# Side-chain swaps in a nanobody against an ArsR/SmtB family regulator

The target, a metalloregulator ArsR/SmtB family transcription factor from Alteromonadaceae: MKMQTEHFFRCLADPVRLNLVLLLMHNSNKGELCSCELAEVLNEKLSTVSRHLVLLRNKGIVKENRHELWLYYQMSDELPSWAQDILNSCYQGNQHRLLALPALFQGKGEQRLCS

The starting binder, a 117-residue nanobody: QVQLQESGGGLVQAGGSLRLSCAASGSTLSTYAVGWYRQAPGKQRELVAVINRDYPSAADSVKGRFTISRDNAKNTVYLQMDSLRPEDTAVYYCNADGGPFSGLNYWGQGTQVTVSS

A model of the two together, with the target as the first chain:
């Protein structure tokens, strides 16, 4: 499935969506994050974060999975290599955005915050 | 493959200074985002400072007291820690991050910093 380049950049040209992507990239080896965990870390309303996650999903940037009553998100498995390269460079240059965020996650096997 | 070695930790009185070093072998650090993390007893590991190709940054809790820097000729990243407080007591870890899609992410063994009052 071919991703439209302009839509990719337009979707990431939002501070909340960019931070959501950076959080998901930072947590990529620990599994998925639920929308309420993401909202808590960003100090944003759940409704706002949920709307942004839907936009990211619809553009193929993130992947959504349902586990019982909760929606979980991770970076898409089907990102084309050019998009992965852009995001990787963006991540390496923007880790300072993560400095302002509280330490939320305790790693795999720990209790999730969504309830 | 990159190997990271931290050094420079130790016991210091409050208000004192330490300089941590993270020396790399196996590859140059200039292509990585390099961060200093710390983990206090009973707490989660937290990022306190990071330096990438463009600029250094530090967490608000240590801003103005900790400065991260890089010496590419020595393939080493430093954390200068001034005005140390007892709450800075932790094991400090160096991390070299090539980015999540690269699969390249390296950690040192850690160096203990203890700040007595």
């Amino acid at each position: 499935m071919k991703m439209q380049t302009e839509h990719f950049f337009r979707c990431l040209a939002d501070p909340v969506r960019l931070n959501l992507v950076l959080l998901l990239m930072h947590n990529s080896n620990k599994g998925e994050l639920c929308s309420c965990e993401l909202a808590e870390v960003l100090n944003e309303k759940l409704s706002t974060v949920s709307r942004h996650l839907v936009l990211l999903r619809n553009k193929g940037i993130v992947k959504e999975n349902r586990h019982e009553l909760w929606l979980y998100y991770q970076m898409s498995d089907e990102l084309p290599s050019w998009a992965q390269d852009i995001l990787n460079s963006c991540y390496q240059g923007n880790q300072h955005r993560l400095l302002a965020l509280p330490a939320l996650f305790q790693g795999k096997g720990e209790q999730r915050l969504c309830s | 493959q990159v190997q990271l070695q931290e050094s420079g930790g130790g016991l210091v009185q409050a208000g004192g200074s330490l300089r941590l070093s993270c020396a790399a072998s196996g590859s140059t650090l200039s292509t990585y985002a390099v961060g200093w993390y710390r983990q206090a007893p009973g707490k989660q590991r937290e990022l306190v400072a990071v330096i990438n190709r463009d600029y250094p940054s530090a967490a608000d809790s240590v801003k103005g007291r900790f400065t991260i820097s890089r010496d590419n000729a020595k393939n080493t990243v430093y954390l200068q820690m001034d005005s140390l407080r007892p709450e800075d007591t932790a094991v400090y870890y160096c991390n070299a991050d090539g980015g999540p899609f690269s699969g390249l992410n390296y950690w040192g063994q850690g160096t203990q910093v203890t700040v007595s009052s």

The site is mostly helical, combining target Met25 to Asn29 with the stretch from Gln84 to Leu99, along with Met75, Leu79 and a loop around Phe105. The binder's CDR3 lies against target Met25, Asn88 and Tyr91, its CDR1 and CDR2 meet Gln92 to Leu99, and its framework reaches Leu99 and the loop. Numbering is sequential along each chain and follows no antibody scheme.

All structures and effects come from comparing computed models, and none is measured. Each mutant is made from and judged against the reference, the best design so far.

## Thr31→Ser

Thr31→Ser renders the binder about as sticky as before in the prediction. Either side chain only grazes target Gln92, so the missing methyl group appears dispensable. Binder Asn52 gains a hydrogen bond to the Gln92 backbone without evident benefit, and the starting design remains the reference.

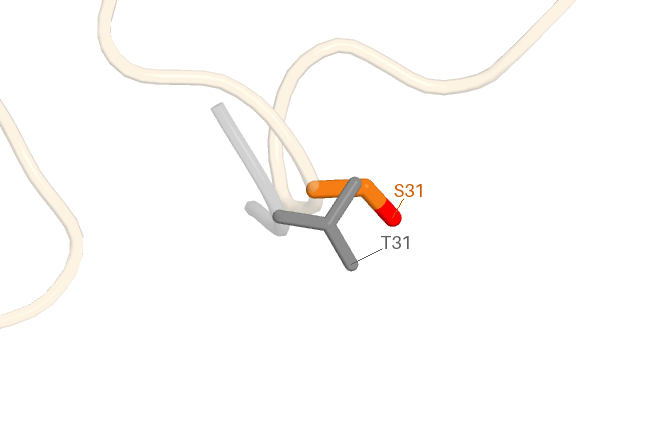
Thr31→Ser, with the old side chain gray and the new one orange; target residues, blue in the close-ups, are too distant to be drawn here. Each close-up shows one of several predicted models, with close polar atoms joined by dashes; the discussion ignores those that don't recur across predictions.

## Gly98→Lys

If Gly98→Lys is introduced, binding is predicted to improve. This CDR3 glycine hydrogen-bonds through its backbone to target Asn88 and Gln92, whereas lysine only brushes them. Binder Asn52 gains packing against target Gly93, but the contacts do not clearly explain the improvement. This mutant becomes the reference.

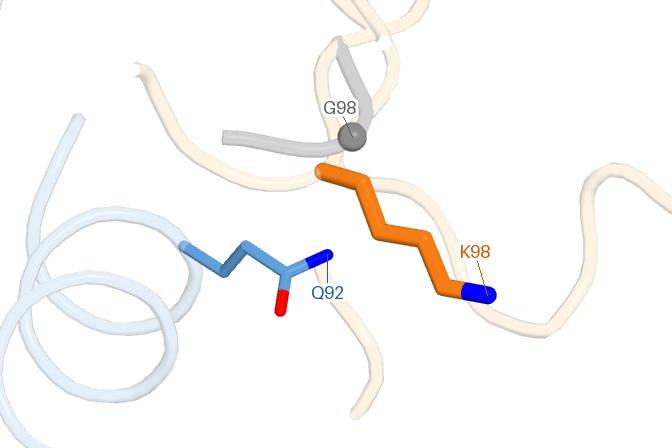
Gly98→Lys beside target Gln92.

## Pro100→Val

Here is what Pro100→Val does: it sharply lowers predicted affinity. Proline rests against target Met25 and Tyr91, while the mutant cannot be placed reliably. Valine is also nonpolar, so the loss probably reflects the ring's shape or its restraint of the CDR3 backbone.

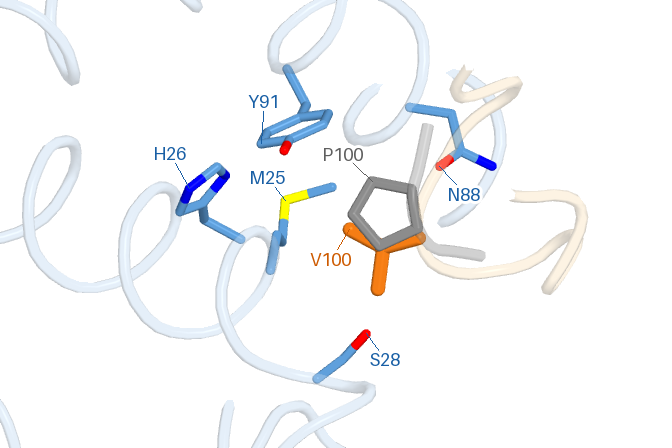
Pro100→Val with target Met25, His26, Ser28, Asn88 and Tyr91.

## Ser57→Asn and Gly99→Phe

Ser57→Asn with Gly99→Phe greatly weakens modelled binding. In the reference, Ser57 in CDR2 skims target His96 and Leu99, and Gly99 in CDR3 skims Asn88, Tyr91 and Gln92. The mutant has no dependable bound structure. A phenyl ring may crowd the helix, though neither swap is tested alone.

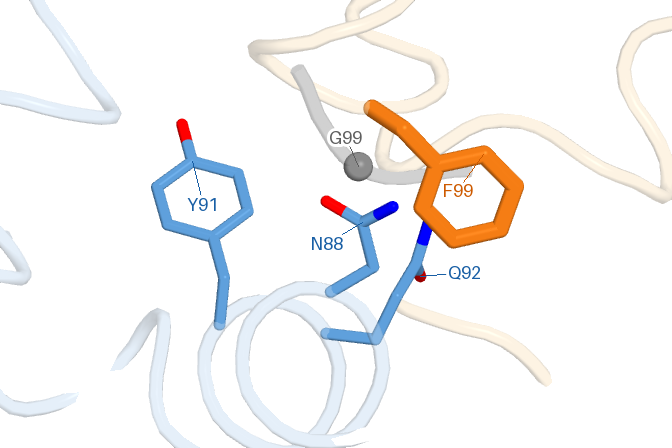
Gly99→Phe with target Asn88, Tyr91 and Gln92.

## Tyr32→Gly and Gly99→Ser

Tyr32→Gly and Gly99→Ser, applied together, yield a much looser predicted binder. Position 32 still grazes target Gln92, while Ser99 stays near only Asn88. Binder Thr31 and Phe101 lose backbone hydrogen bonds and Asn52 loses packing, although Ala33 and Asp97 gain contacts. Adding a glycine to one loop while removing one from another may reshape both.

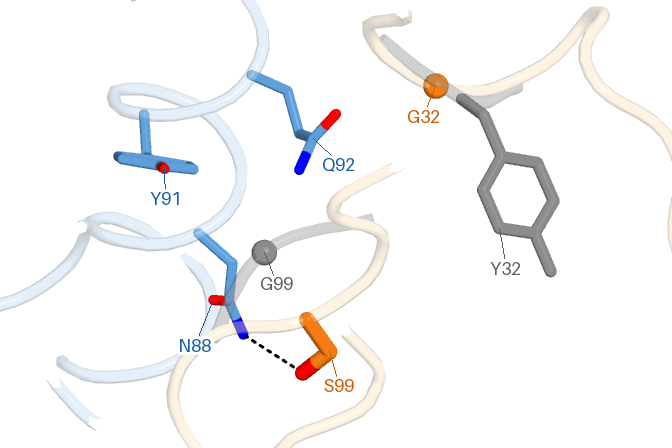
Gly99→Ser and Tyr32→Gly with target Asn88, Tyr91 and Gln92.

## Tyr32→Asn and Ser57→Trp

In the model, Tyr32→Asn and Ser57→Trp render the binder far less sticky. Both original residues touch the target only lightly, Tyr32 at Gln92 and Ser57 at His96 and Leu99, yet no convincing complex emerges. Tyrosine may support CDR1, or tryptophan may be too bulky; the contacts cannot decide.

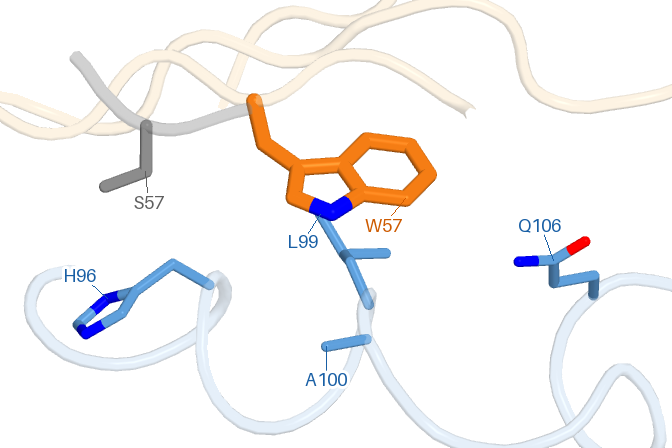
Ser57→Trp with target His96, Leu99, Ala100 and Gln106.

## Ala59→Val and Ser102→His

If Ala59→Val and Ser102→His are introduced, binding is expected to weaken greatly. Ala59 lies at the fringe of target Leu99, and Ser102 at that of Asn88. Both swaps add bulk and the mutant's placement becomes uncertain, but such slight contacts leave the cause unexplained.

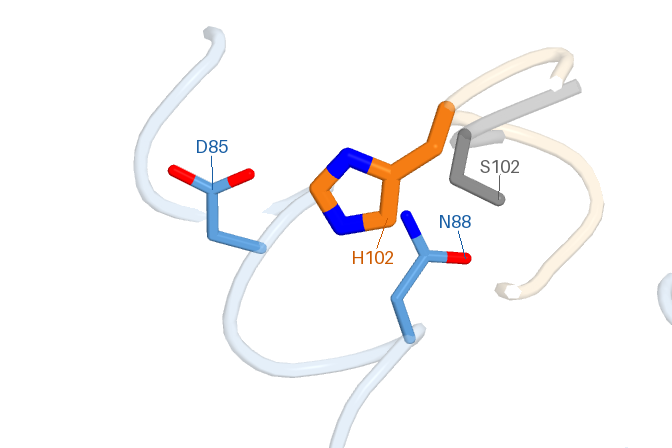
Ser102→His with target Asp85 and Asn88.

## Ala33→Tyr and Pro100→Ile

The effect of Ala33→Tyr with Pro100→Ile is a steep fall in computed affinity. Ala33 in CDR1 normally sits against target Gln92, and Pro100 against Met25 and Tyr91; the mutant finds no reliable fit. Given the valine result, losing proline could suffice, leaving tyrosine's share unknown.

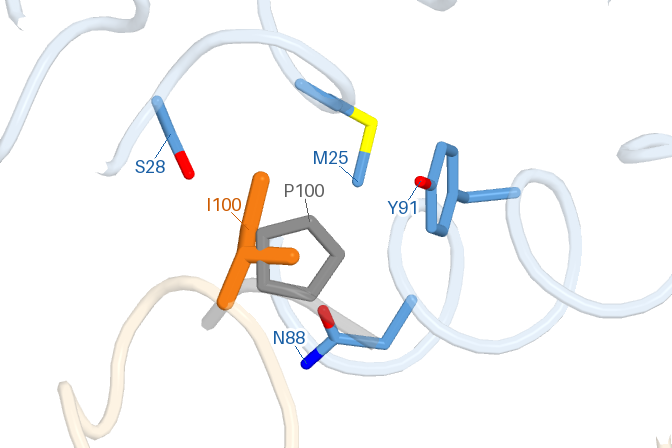
Pro100→Ile with target Met25, Ser28, Asn88 and Tyr91.

## Ala33→Gln and Asp97→Gln

Ala33→Gln with Asp97→Gln severely weakens predicted binding. In the reference, both positions meet target Gln92, Ala33 by packing and Asp97 through a hydrogen bond from its backbone. Two longer side chains may overfill this region, but there is no trustworthy mutant complex to confirm it.

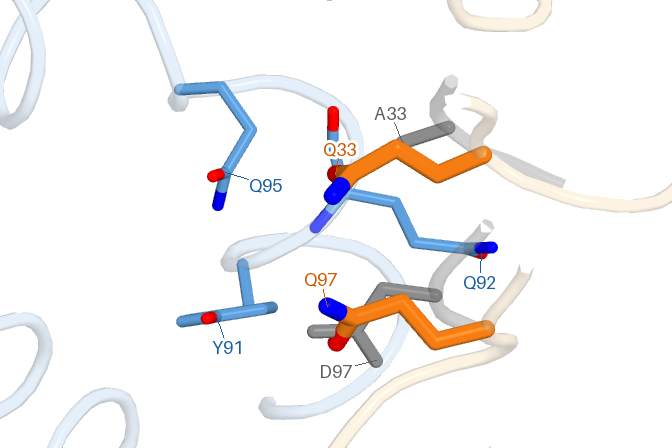
Ala33→Gln and Asp97→Gln with target Tyr91, Gln92 and Gln95.

## Gly99→Arg

Gly99→Arg, applied alone, yields a far looser binder in the prediction. Glycine's light contacts with target Asn88, Tyr91 and Gln92 give way to an uncertain placement. Position 99 therefore matters by itself, probably because glycine permits a close approach or a backbone turn that other residues resist.

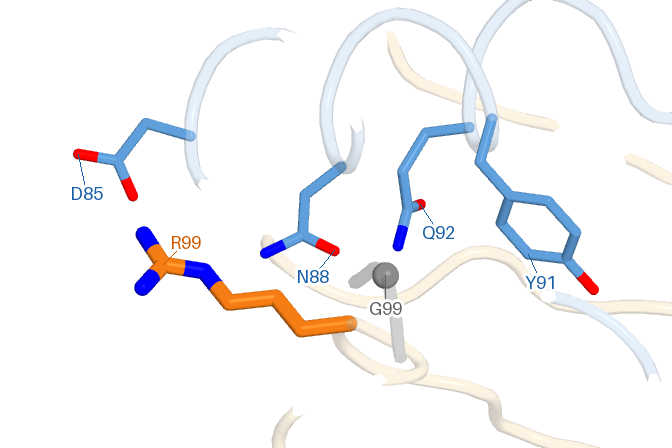
Gly99→Arg with target Asp85, Asn88, Tyr91 and Gln92.

## Asp97→Met and Gly99→Leu

Asp97→Met and Gly99→Leu render the modelled binder much less sticky. Two sizeable nonpolar groups enter the CDR3 segment running past target Gln92, and no credible bound arrangement results. This fits a need for glycine at 99, although methionine may contribute.

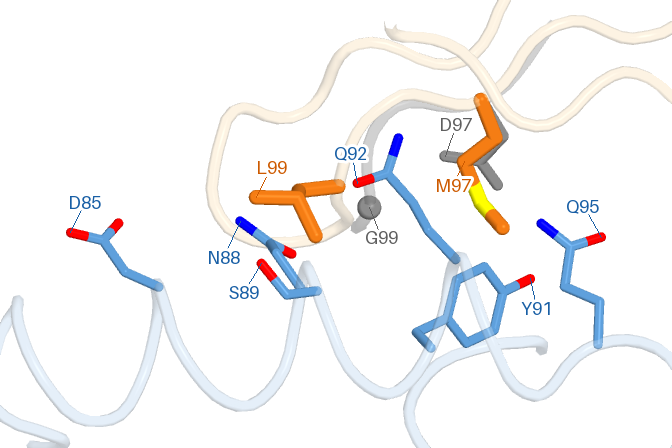
Asp97→Met and Gly99→Leu, laid onto the reference's pose, with target Asp85, Asn88, Ser89, Tyr91, Gln92 and Gln95.

## Ala33→Leu

If Ala33→Leu is introduced, predicted binding stays about the same. Leucine extends the packing from target Gln92 to Tyr91 and Gln95, and the binder's Lys98 backbone gains a hydrogen bond to Gln92. However, binder Thr31 loses its bond to Gln92 and Asn52 lets go of target Gly93. Gains and losses seem to cancel, and the reference keeps alanine.

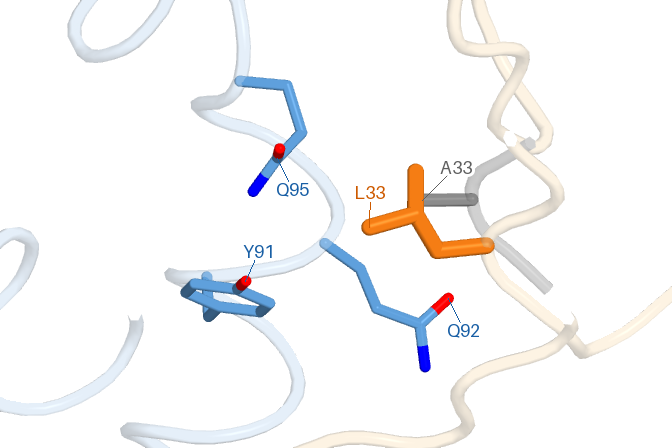
Ala33→Leu with target Tyr91, Gln92 and Gln95.

## Asp97→Asn and Phe101→His

Here is what Asp97→Asn and Phe101→His do together: they greatly lower expected affinity. Asp97 bonds through its backbone to target Gln92, while Phe101 nestles among Met25, Met75, Leu79, Gln84, Leu87 and Asn88. The mutant has no well-defined placement. Polar histidine plausibly suits that largely hydrophobic pocket poorly, though the pairing prevents firm attribution.

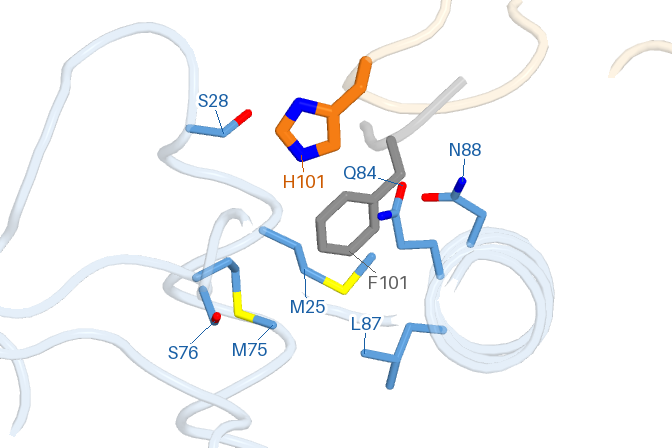
Phe101→His with target Met25, Ser28, Met75, Ser76, Gln84, Leu87 and Asn88.

## Asp97→Gln

Asp97→Gln alone drastically weakens computed binding. Glutamine could in principle keep aspartate's backbone bond to target Gln92, yet the binder no longer docks convincingly. The side chain evidently matters, perhaps because a longer one fits poorly beside target Tyr91 and Gln95.

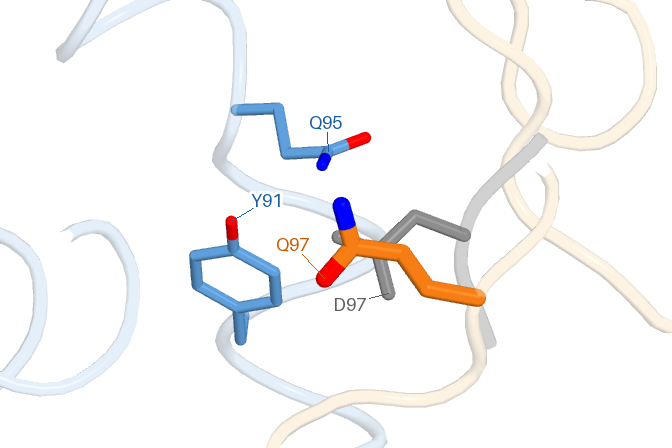
Asp97→Gln with target Tyr91 and Gln95.

## Val50→Ile and Asp97→Thr

Val50→Ile and Asp97→Thr, applied to the reference, yield a looser predicted binder. Ile50 keeps valine's packing against target Gln95, and Thr97 keeps the backbone bond to Gln92. Binder Asn52, however, loses both its hydrogen bond and its packing at target Gly93, suggesting that one or both swaps shift CDR2.

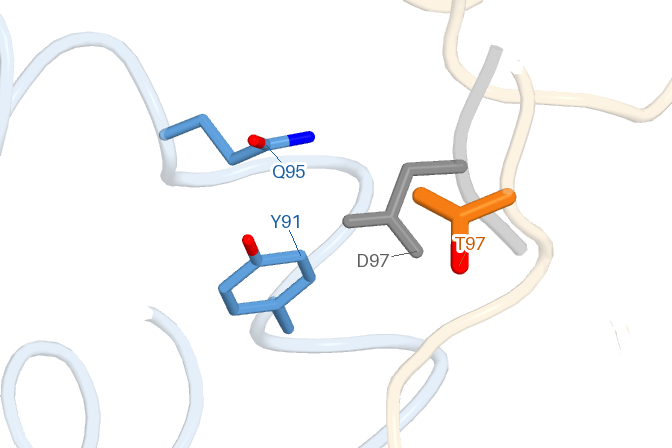
Asp97→Thr with target Tyr91 and Gln95.

## Pro100→Ala

In the prediction, Pro100→Ala renders the binder far less sticky. Alanine still meets target Met25 but no longer packs against Tyr91. Binder Asp97 gains a hydrogen bond to Tyr91, but Thr31 and Phe101 lose backbone bonds and Ala33 loses its packing. With smaller and larger replacements both faring badly, proline's ring appears to supply fit and loop geometry together.

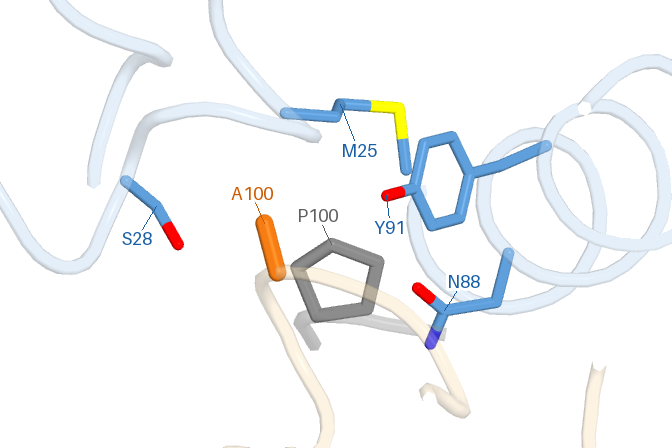
Pro100→Ala with target Met25, Ser28, Asn88 and Tyr91.

## Tyr55→Phe and Asp97→Asn

If Tyr55→Phe and Asp97→Asn are introduced, modelled binding improves. Phe55 lies against target His96 as tyrosine does. Asn97 keeps the backbone bond to Gln92 and adds a hydrogen bond to Gln95, while binder Tyr37 gains packing against target His26. Asparagine retains aspartate's size and adds a hydrogen-bond donor, which may help, but the credit belongs to the pair. This mutant becomes the reference.

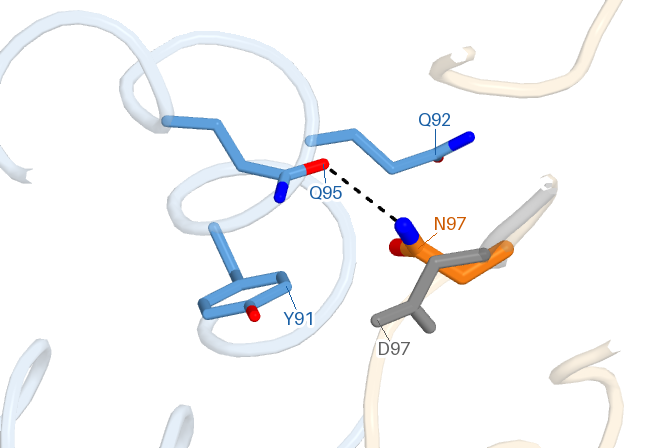
Asp97→Asn with target Tyr91, Gln92 and Gln95.

## Thr31→His and Asn52→His

The effect of Thr31→His with Asn52→His is to raise predicted affinity. His31 only brushes target Gln92, giving up threonine's backbone bond. His52 loses asparagine's bond to the Gly93 backbone but packs against both Gln92 and Gly93, while binder Val50 and Phe55 lose packing with target His96. A flat ring may cover the helix better, though the contacts alone do not explain the gain. Both swaps are carried forward.

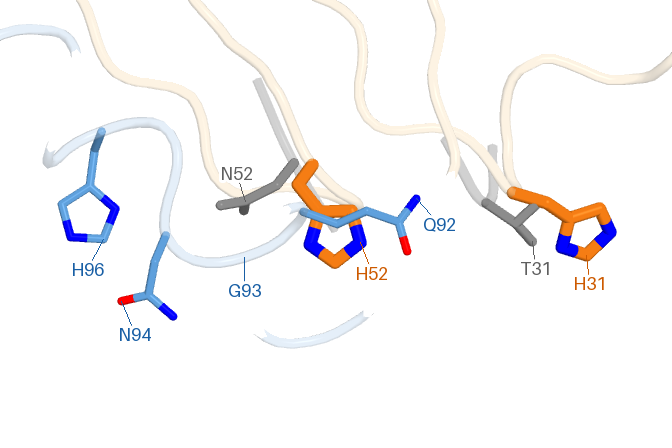
Asn52→His and Thr31→His with target Gln92, Gly93, Asn94 and His96.

## The resulting design and the target's preferences

The best design of the series carries Thr31→His, Asn52→His, Tyr55→Phe, Asp97→Asn and Gly98→Lys. Its interface is modelled with confidence, and its predicted binding is far better than that of the start.

Its sequence: QVQLQESGGGLVQAGGSLRLSCAASGSTLSHYAVGWYRQAPGKQRELVAVIHRDFPSAADSVKGRFTISRDNAKNTVYLQMDSLRPEDTAVYYCNANKGPFSGLNYWGQGTQVTVSS

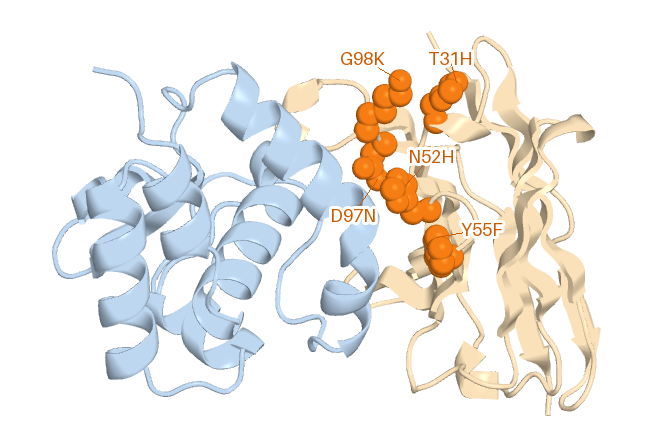
The final complex, with the target pale blue, the binder pale orange and side chains that differ from the start as orange spheres.

The predictions favor a CDR3 with glycine at 99, proline at 100 against target Met25 and Tyr91, and a nonpolar aromatic ring at 101 in the pocket lined by Met25, Met75, Leu79 and Leu87. They prefer lysine to glycine at 98, and a short polar residue at 97, where asparagine bonds to target Gln95.

Around this core, they favor histidines at 31 and 52 as a pair, and Phe55 together with Asn97. Alanine or leucine serves at 33. Binder Val50 meets target Gln95, and framework Tyr37, Gln44 and Leu47, none of them varied, reach target His26, the Phe105 loop and Leu99 respectively.

The predictions argue against replacing Gly99 or Pro100 and against lengthening residue 97. With less certainty, since these swaps come only in pairs, they also disfavor a polar ring at 101, losing Tyr32, and adding bulk at 57, 59 or 102.